# Mutating a minibinder against the repressor NrdR

The target is the transcriptional repressor NrdR from Sphingopyxis alaskensis.

Target sequence: MRCPYCGHEDSQVKDSRPTEDGAAIRRRRQCEDCGARFTTFERIQLREVVVIKAGGTREPFDREKLMRSVQIACRKRPIDGARIERLVSGIQRQLETSGENEVQASQIGAMVMEALKGFDNVAYIRFASVYRDFTEARDFEEFASTITEAARPIK

Starting binder sequence: SSRILFFLLSDPENLPLAVEYIRAYRNGDRERMREIEREVYEKNRDRLEEAAREYKEILDFIFQ

The two are predicted to dock like this:
Amino acid sequence: MRCPYCGHEDSQVKDSRPTEDGAAIRRRRQCEDCGARFTTFERIQLREVVVIKAGGTREPFDREKLMRSVQIACRKRPIDGARIERLVSGIQRQLETSGENEVQASQIGAMVMEALKGFDNVAYIRFASVYRDFTEARDFEEFASTITEAARPIK
Amino acid sequence: SSRILFFLLSDPENLPLAVEYIRAYRNGDRERMREIEREVYEKNRDRLEEAAREYKEILDFIFQ
């Protein structure tokens, strides 16, 4: 692996540990020439997944884009970052093992909503307000009691 | 609108007002809805712009 500081090709692995969610191996490396230290992550890539957008555009699945969307939905909620990472890794694993090479973006949105529903009710409703674009009275009534429960000061 | 609700849900401080907004919609109390919207727009212009960018980011990232 090339050193990002000096370009020397050899580095020594000083430590290897699974990430907290077990989805990757974090490796601490030291360049054998300049002595610089850097960290690498090794993830399984079972296969590439293509996302089909509502307008028909295709792009590769991007874990960091999904992470950012979930983080926005969870802003100011008392949710540990490791929990968010596990949610995103779970969705990615489902996509990679589904047997399909292409997936609709709407399917990913549905997966996120299902995951958030058991995860944090406010984050769920916040994400749902974008995903479903609530336009009917029934949509609002269905979520009214959920929001009321989420506003209560309980654990 | 969904964008006002999205803004109100972004901060626990605003959750009671979000519930009131939803109930006003459910009850057909359009005057109360407009009052809430007006108050939000008057007191939160910069935060509303940030929320609108976040709303669009989710919308564009997942669905567009």
């Amino acid at each position: 692996m090339r050193c990002p500081y000096c370009g020397h090709e050899d580095s020594q692995v000083k430590d290897s540990r699974p990430t907290e969610d077990g989805a990757a191996i974090r490796r601490r490396r030291q360049c054998e020439d300049c002595g610089a230290r850097f960290t690498t992550f090794e993830r399984i890539q079972l296969r590439e997944v293509v996302v089909i957008k509502a307008g028909g555009t295709r792009e590769p699945f991007d874990r960091e884009k999904l992470m950012r969307s979930v983080q926005i939905a969870c802003r100011k909620r008392p949710i540990d970052g490791a929990r968010i990472e596990r949610l995103v890794s779970g969705i990615q694993r489902q996509l990679e093992t589904s047997g399909e090479n292409e997936v609709q973006a709407s399917q990913i949105g549905a997966m996120v909503m299902e995951a958030l529903k058991g995860f944090d009710n406010v984050a769920y409703i916040r994400f749902a307000s974008v995903y479903r674009d609530f336009t009917e009275a029934r949509d609002f009534e269905e979520f009214a009691s959920t929001i009321t429960e989420a506003a209560r000061p309980i654990k | 609108s969904s964008r006002i609700l999205f803004f109100l849900l972004s901060d626990p401080e605003n959750l009671p007002l979000a519930v009131e907004y939803i109930r006003a919609y459910r009850n057909g109390d359009r005057e109360r809805m407009r009052e809430i919207e007006r108050e939000v727009y008057e007191k939160n212009r910069d935060r509303l712009e940030e929320a609108a960018r976040e709303y669009k980011e989710i919308l564009d990232f997942i669905f567009q």

All structures and binding outcomes here are computed rather than measured.

## Variant 1: L9D and I58K

Given L9D and I58K, predicted binding drops sharply from that of the starting design, which remains the running best. Binder L9 originally rests against target I125, R126 and I147, and binder I58 against target S69, I72, F127 and V130. The mutant cannot be placed reliably on the target. Burying charge is a plausible cost, but the mutations' effects cannot be separated.

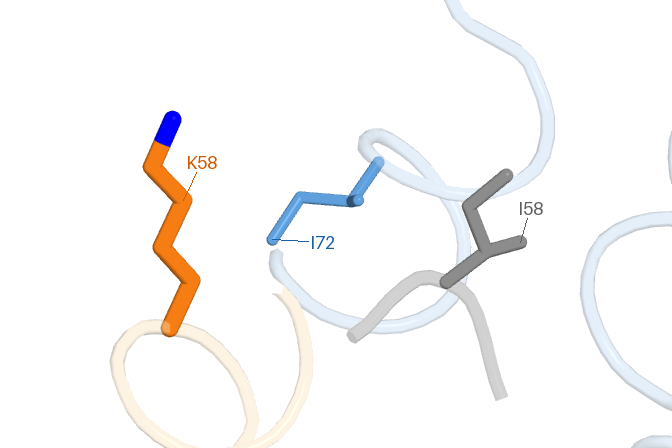
I58K near target I72, with the old binder overlaid on the new pose, the old side chain gray, the new one orange and the target residue blue. Only one of the repeated predictions is pictured each time, with dashes for its possible hydrogen bonds; the text follows the consensus of the predictions, so the two can differ.

## Variant 2: F6Y and I58F

The F6Y/I58F mutant is predicted to bind about as well as the running best, and is set aside. In binder helix 1, Y6 keeps target V130 but loses R126. In helix 3, F58 leaves target F127 and V130 and lies against R68, S69 and I72. The binder shifts, suggesting that it moves to accommodate a larger side chain.

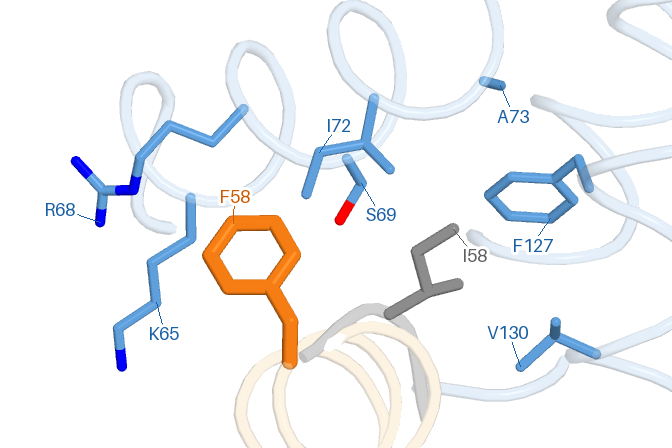
I58F with target R68, S69, I72, F127 and V130.

## Variant 3: L9W, F61V and I62T

Introducing L9W, F61V and I62T keeps predicted affinity about level, so the running best stands. Binder W9 adds target A144 to the leucine's contacts. Binder V61 loses target L66 and a backbone hydrogen bond to K53, while binder T62 keeps target F127, reaches I108 and hydrogen-bonds to S69. Gains and losses may cancel.

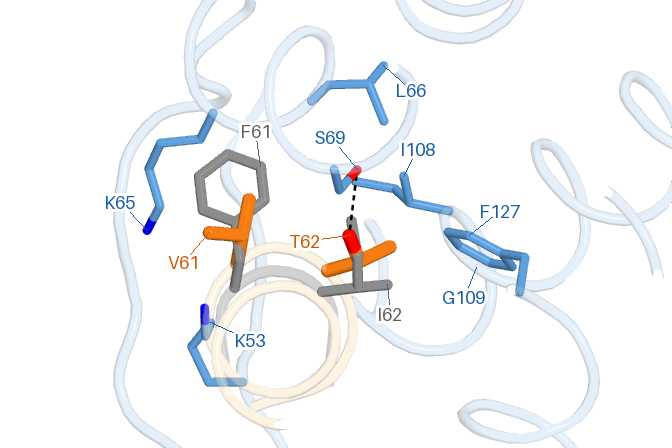
I62T and F61V with target K53, L66, S69, I108 and F127.

## Variant 4: L15D, Y25V and I62T

Here the binder carries L15D, Y25V and I62T, and is predicted to underperform the running best, so none is kept. In binder helix 2, D15 retains target A151 but loses V122, and V25 touches target F134 as well as F140. Binder T62 leaves target F127 to hydrogen-bond with Y131. Since I62T was tolerated in variant 3, suspicion falls on helix 2, particularly the carboxylate facing a nonpolar patch.

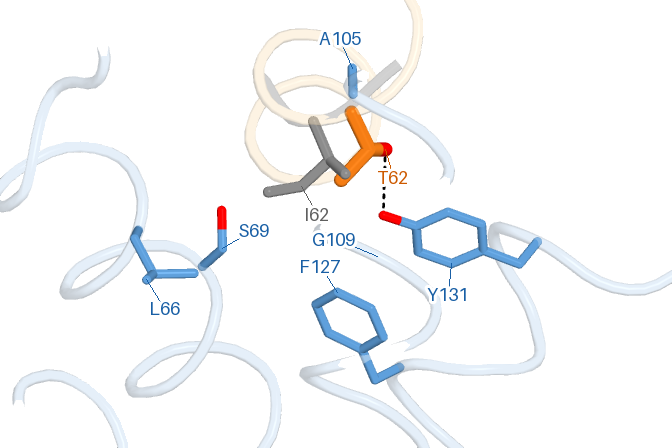
I62T with target S69, F127 and Y131.

## Variant 5: Y55H, I58V and I62A

Relative to the running best, Y55H, I58V and I62A seem to leave modelled complex formation unaffected, and are not adopted. Binder H55 still meets target V130, and binder V58 preserves the isoleucine's contacts. Binder A62 stays on target F127 and adds a backbone hydrogen bond with S106. Helix 3 apparently tolerates smaller side chains here.

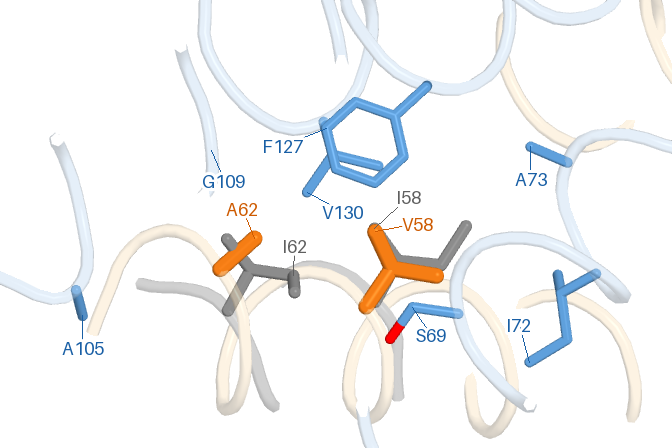
I58V and I62A with target S69, I72, F127 and V130.

## Variant 6: R23N and I58Y

With R23N and I58Y, predicted binding drops, leaving the running best in place. Binder R23 has no stable contact, and N23 only grazes target A144. Binder Y58 hydrogen-bonds to the backbone of target K65 but abandons I72, F127 and V130 as the binder shifts. The new bond may not repay the lost nonpolar packing.

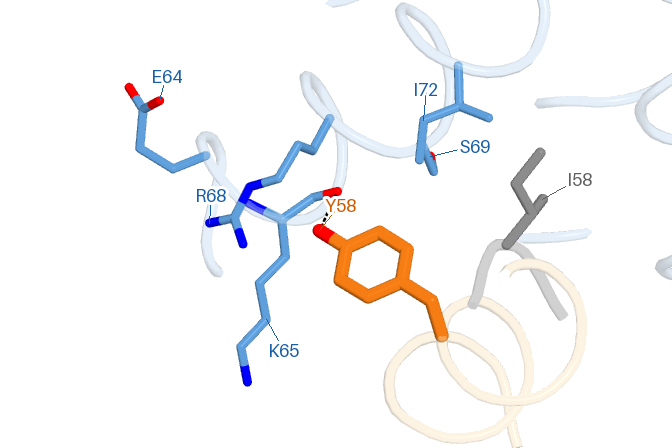
I58Y with target K65, R68, S69 and I72, the old binder overlaid on the new pose.

## Variant 7: F6E, S10Y and I58V

The F6E/S10Y/I58V mutant is expected to bind far less avidly than the running best, and is discarded. Beforehand, binder F6 lies against target R126 and V130, and binder S10 hydrogen-bonds to that arginine. Afterwards, no dependable arrangement emerges. Because I58V kept its contacts in variant 5, the likelier causes are the charge replacing F6, the bulk replacing S10, or both.

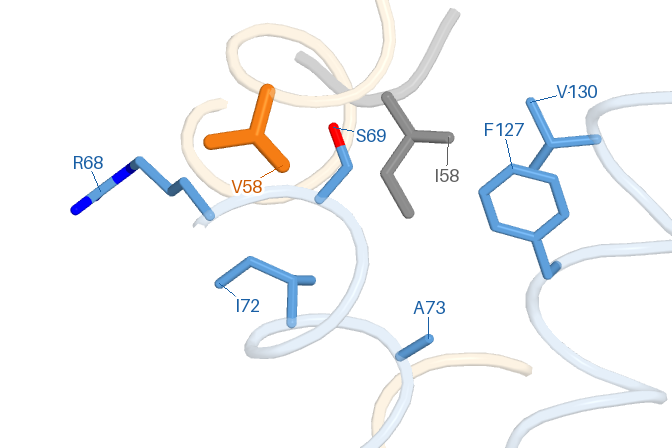
I58V with target S69, I72, F127 and V130.

## Variant 8: S10L and I62F

Introducing S10L and I62F probably lowers predicted affinity, and neither is retained. Binder L10 lacks the serine hydroxyl but holds target R126 through packing and a backbone hydrogen bond. Binder F62 extends beyond target F127 to A105, G109 and Y131. Elsewhere, binder E50 loses its salt bridge with target R75. These mixed changes do not clearly explain the result.

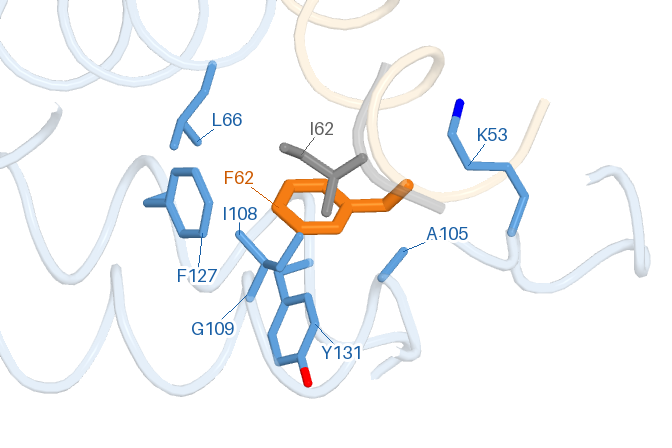
I62F with target A105, G109, F127 and Y131.

## Variant 9: L9E, S10A and F61W

Carrying L9E, S10A and F61W, the binder roughly matches the running best in predicted binding and does not replace it. Binder E9 loses target I147 but hydrogen-bonds to S129, which may help accommodate its charge. Binder A10 gives up the hydrogen bond to target R126, while binder W61 trades target S69 for I108 and V112, perhaps compensating.

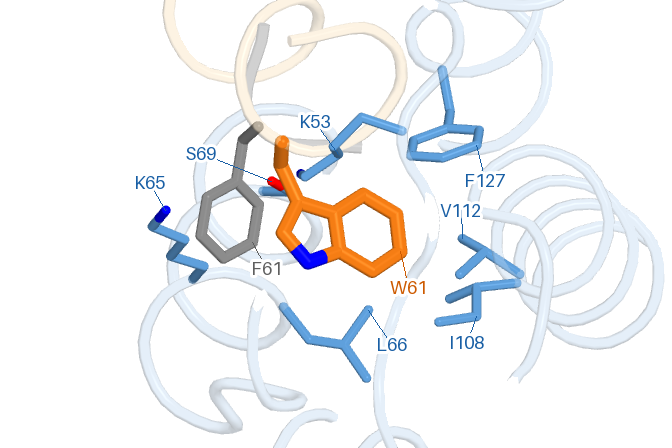
F61W with target K65, L66, I108 and V112.

## Variant 10: S2G, Y25M and Y55F

S2G, Y25M and Y55F seem to leave computed complex formation unchanged relative to the running best, which stays. Binder G2 loses the serine's hydrogen bond to target D133. Binder M25 and F55 keep target F140 and V130, respectively, suggesting that neither tyrosine hydroxyl is essential.

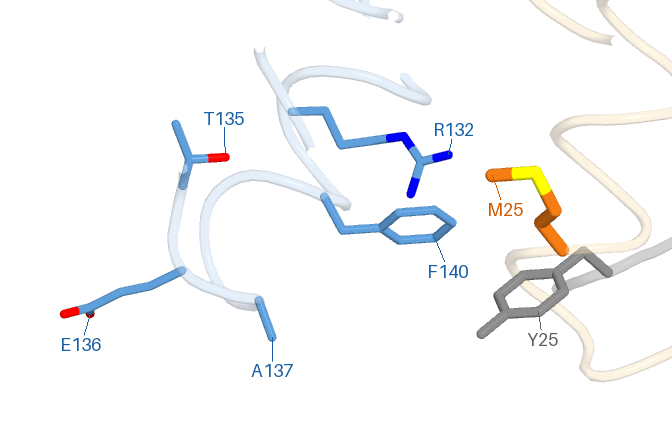
Y25M with target A137 and F140.

## Variant 11: S2G, I22A and L59E

Given S2G, I22A and L59E, predicted binding stays about level, and nothing carries forward. Binder G2 again loses target D133. Binder A22 keeps target F140 and exchanges I147 for F143, while binder E59 only brushes target V130, where the leucine rested. None of the original side chains appears indispensable.

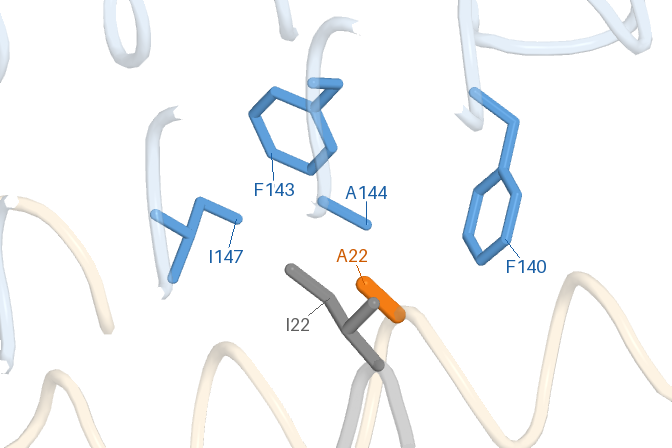
I22A with target F140, F143 and I147.

## Variant 12: L15Y and Y25M

The L15Y/Y25M mutant is predicted to bind more avidly than the running best, and takes its place. Where binder L15 touches target V122 and A151, Y15 spans target I125, I147, A150 and A151. Binder M25 leaves target F140 and just skims F134. The ring's broader nonpolar coverage is the likelier explanation, although L15Y is not tested alone.

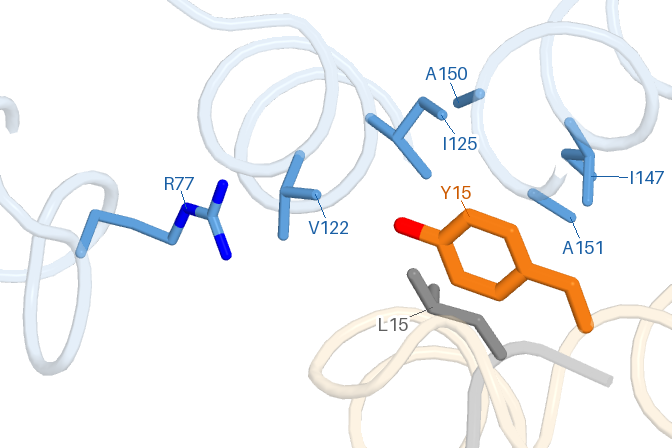
L15Y with target V122, I125, I147, A150 and A151.

## Variant 13: R26A, N44S and Q64N

Introducing R26A, N44S and Q64N raises predicted affinity, making this the running best. In binder helix 2, R26 touches target A137 and F140, whereas A26 keeps only F140. Binder position 44 has no persistent contact before or after, and the terminal position 64 remains marginal. Elsewhere, binder F6 gains target I72 and a backbone hydrogen bond to R126. Removing the long arginine may let the binder settle differently, but the local contacts do not explain the gain.

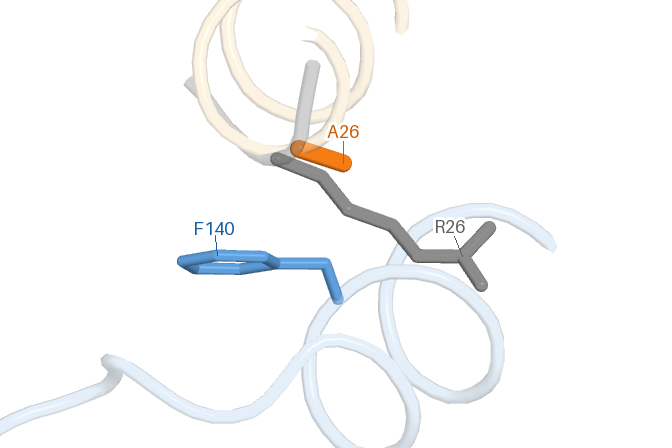
R26A with target F140, the old binder overlaid on the new pose.

## Variant 14: I22L, L59Y and N64Q

Relative to the running best, I22L, L59Y and N64Q seem to favor modelled complex formation, and all are kept. Binder L22 retains target F140 and F143 and adds A144, perhaps because leucine branches farther from the backbone. Binder Y59 lies on target V130 as the leucine did, and the restored binder Q64 only grazes target K53. No single mutation can take the credit.

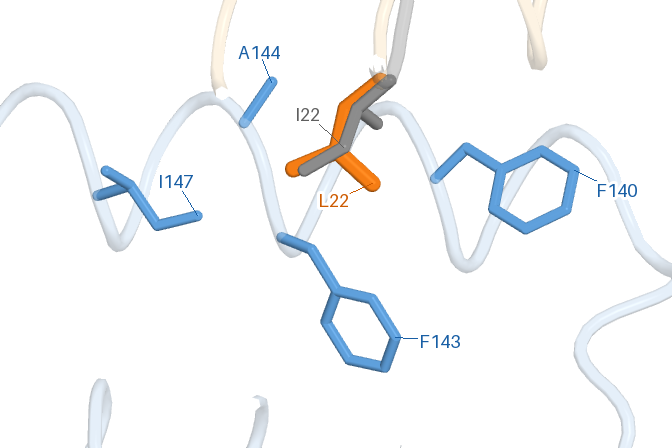
I22L with target F140, F143, A144 and I147.

## The design with L15Y, I22L, Y25M, R26A, N44S and L59Y

Variant 14 is the overall best, with predicted binding far better than that of the starting design.

Final sequence: SSRILFFLLSDPENYPLAVEYLRAMANGDRERMREIEREVYEKSRDRLEEAAREYKEIYDFIFQ

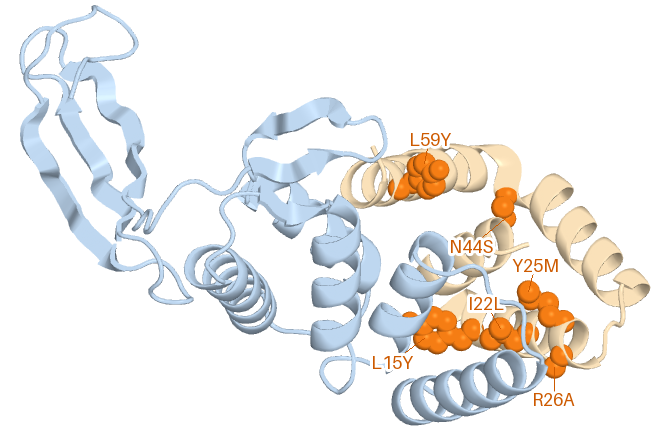
The final complex, with the target pale blue, the binder pale orange and the side chains that differ from the start as orange spheres.

## What NrdR wants from a binder

The predictions favor nonpolar contacts from all three binder helices. In helix 1, F6 and L9 cover target I125, R126, V130 and I147. In helix 3, I58 sits among target I72, F127 and V130, while binder F61, I62 and F63 cover target L66, F127 and Y131 and add backbone hydrogen bonds. Acidic binder residues D11, E50, E54 and E57 pair with basic target residues K76, R75, R126 and R68.

Every predicted gain includes a change in binder helix 2, although always alongside other mutations. The favored combination has tyrosine at 15, which in the final model lies on target V122, I147 and A151 and hydrogen-bonds to R77. It also has leucine at 22 and a small alanine at 26, both against target F140.

Binder position 58 keeps its seat with isoleucine or valine, whereas aromatic rings there accompany a shifted binder. Binder positions 9, 55, 59 and 61 appear more forgiving. The predictions argue against the combinations containing F6E with S10Y, L9D with I58K, L15D or I58Y, and probably against S10L with I62F, despite the extra contacts that ring makes.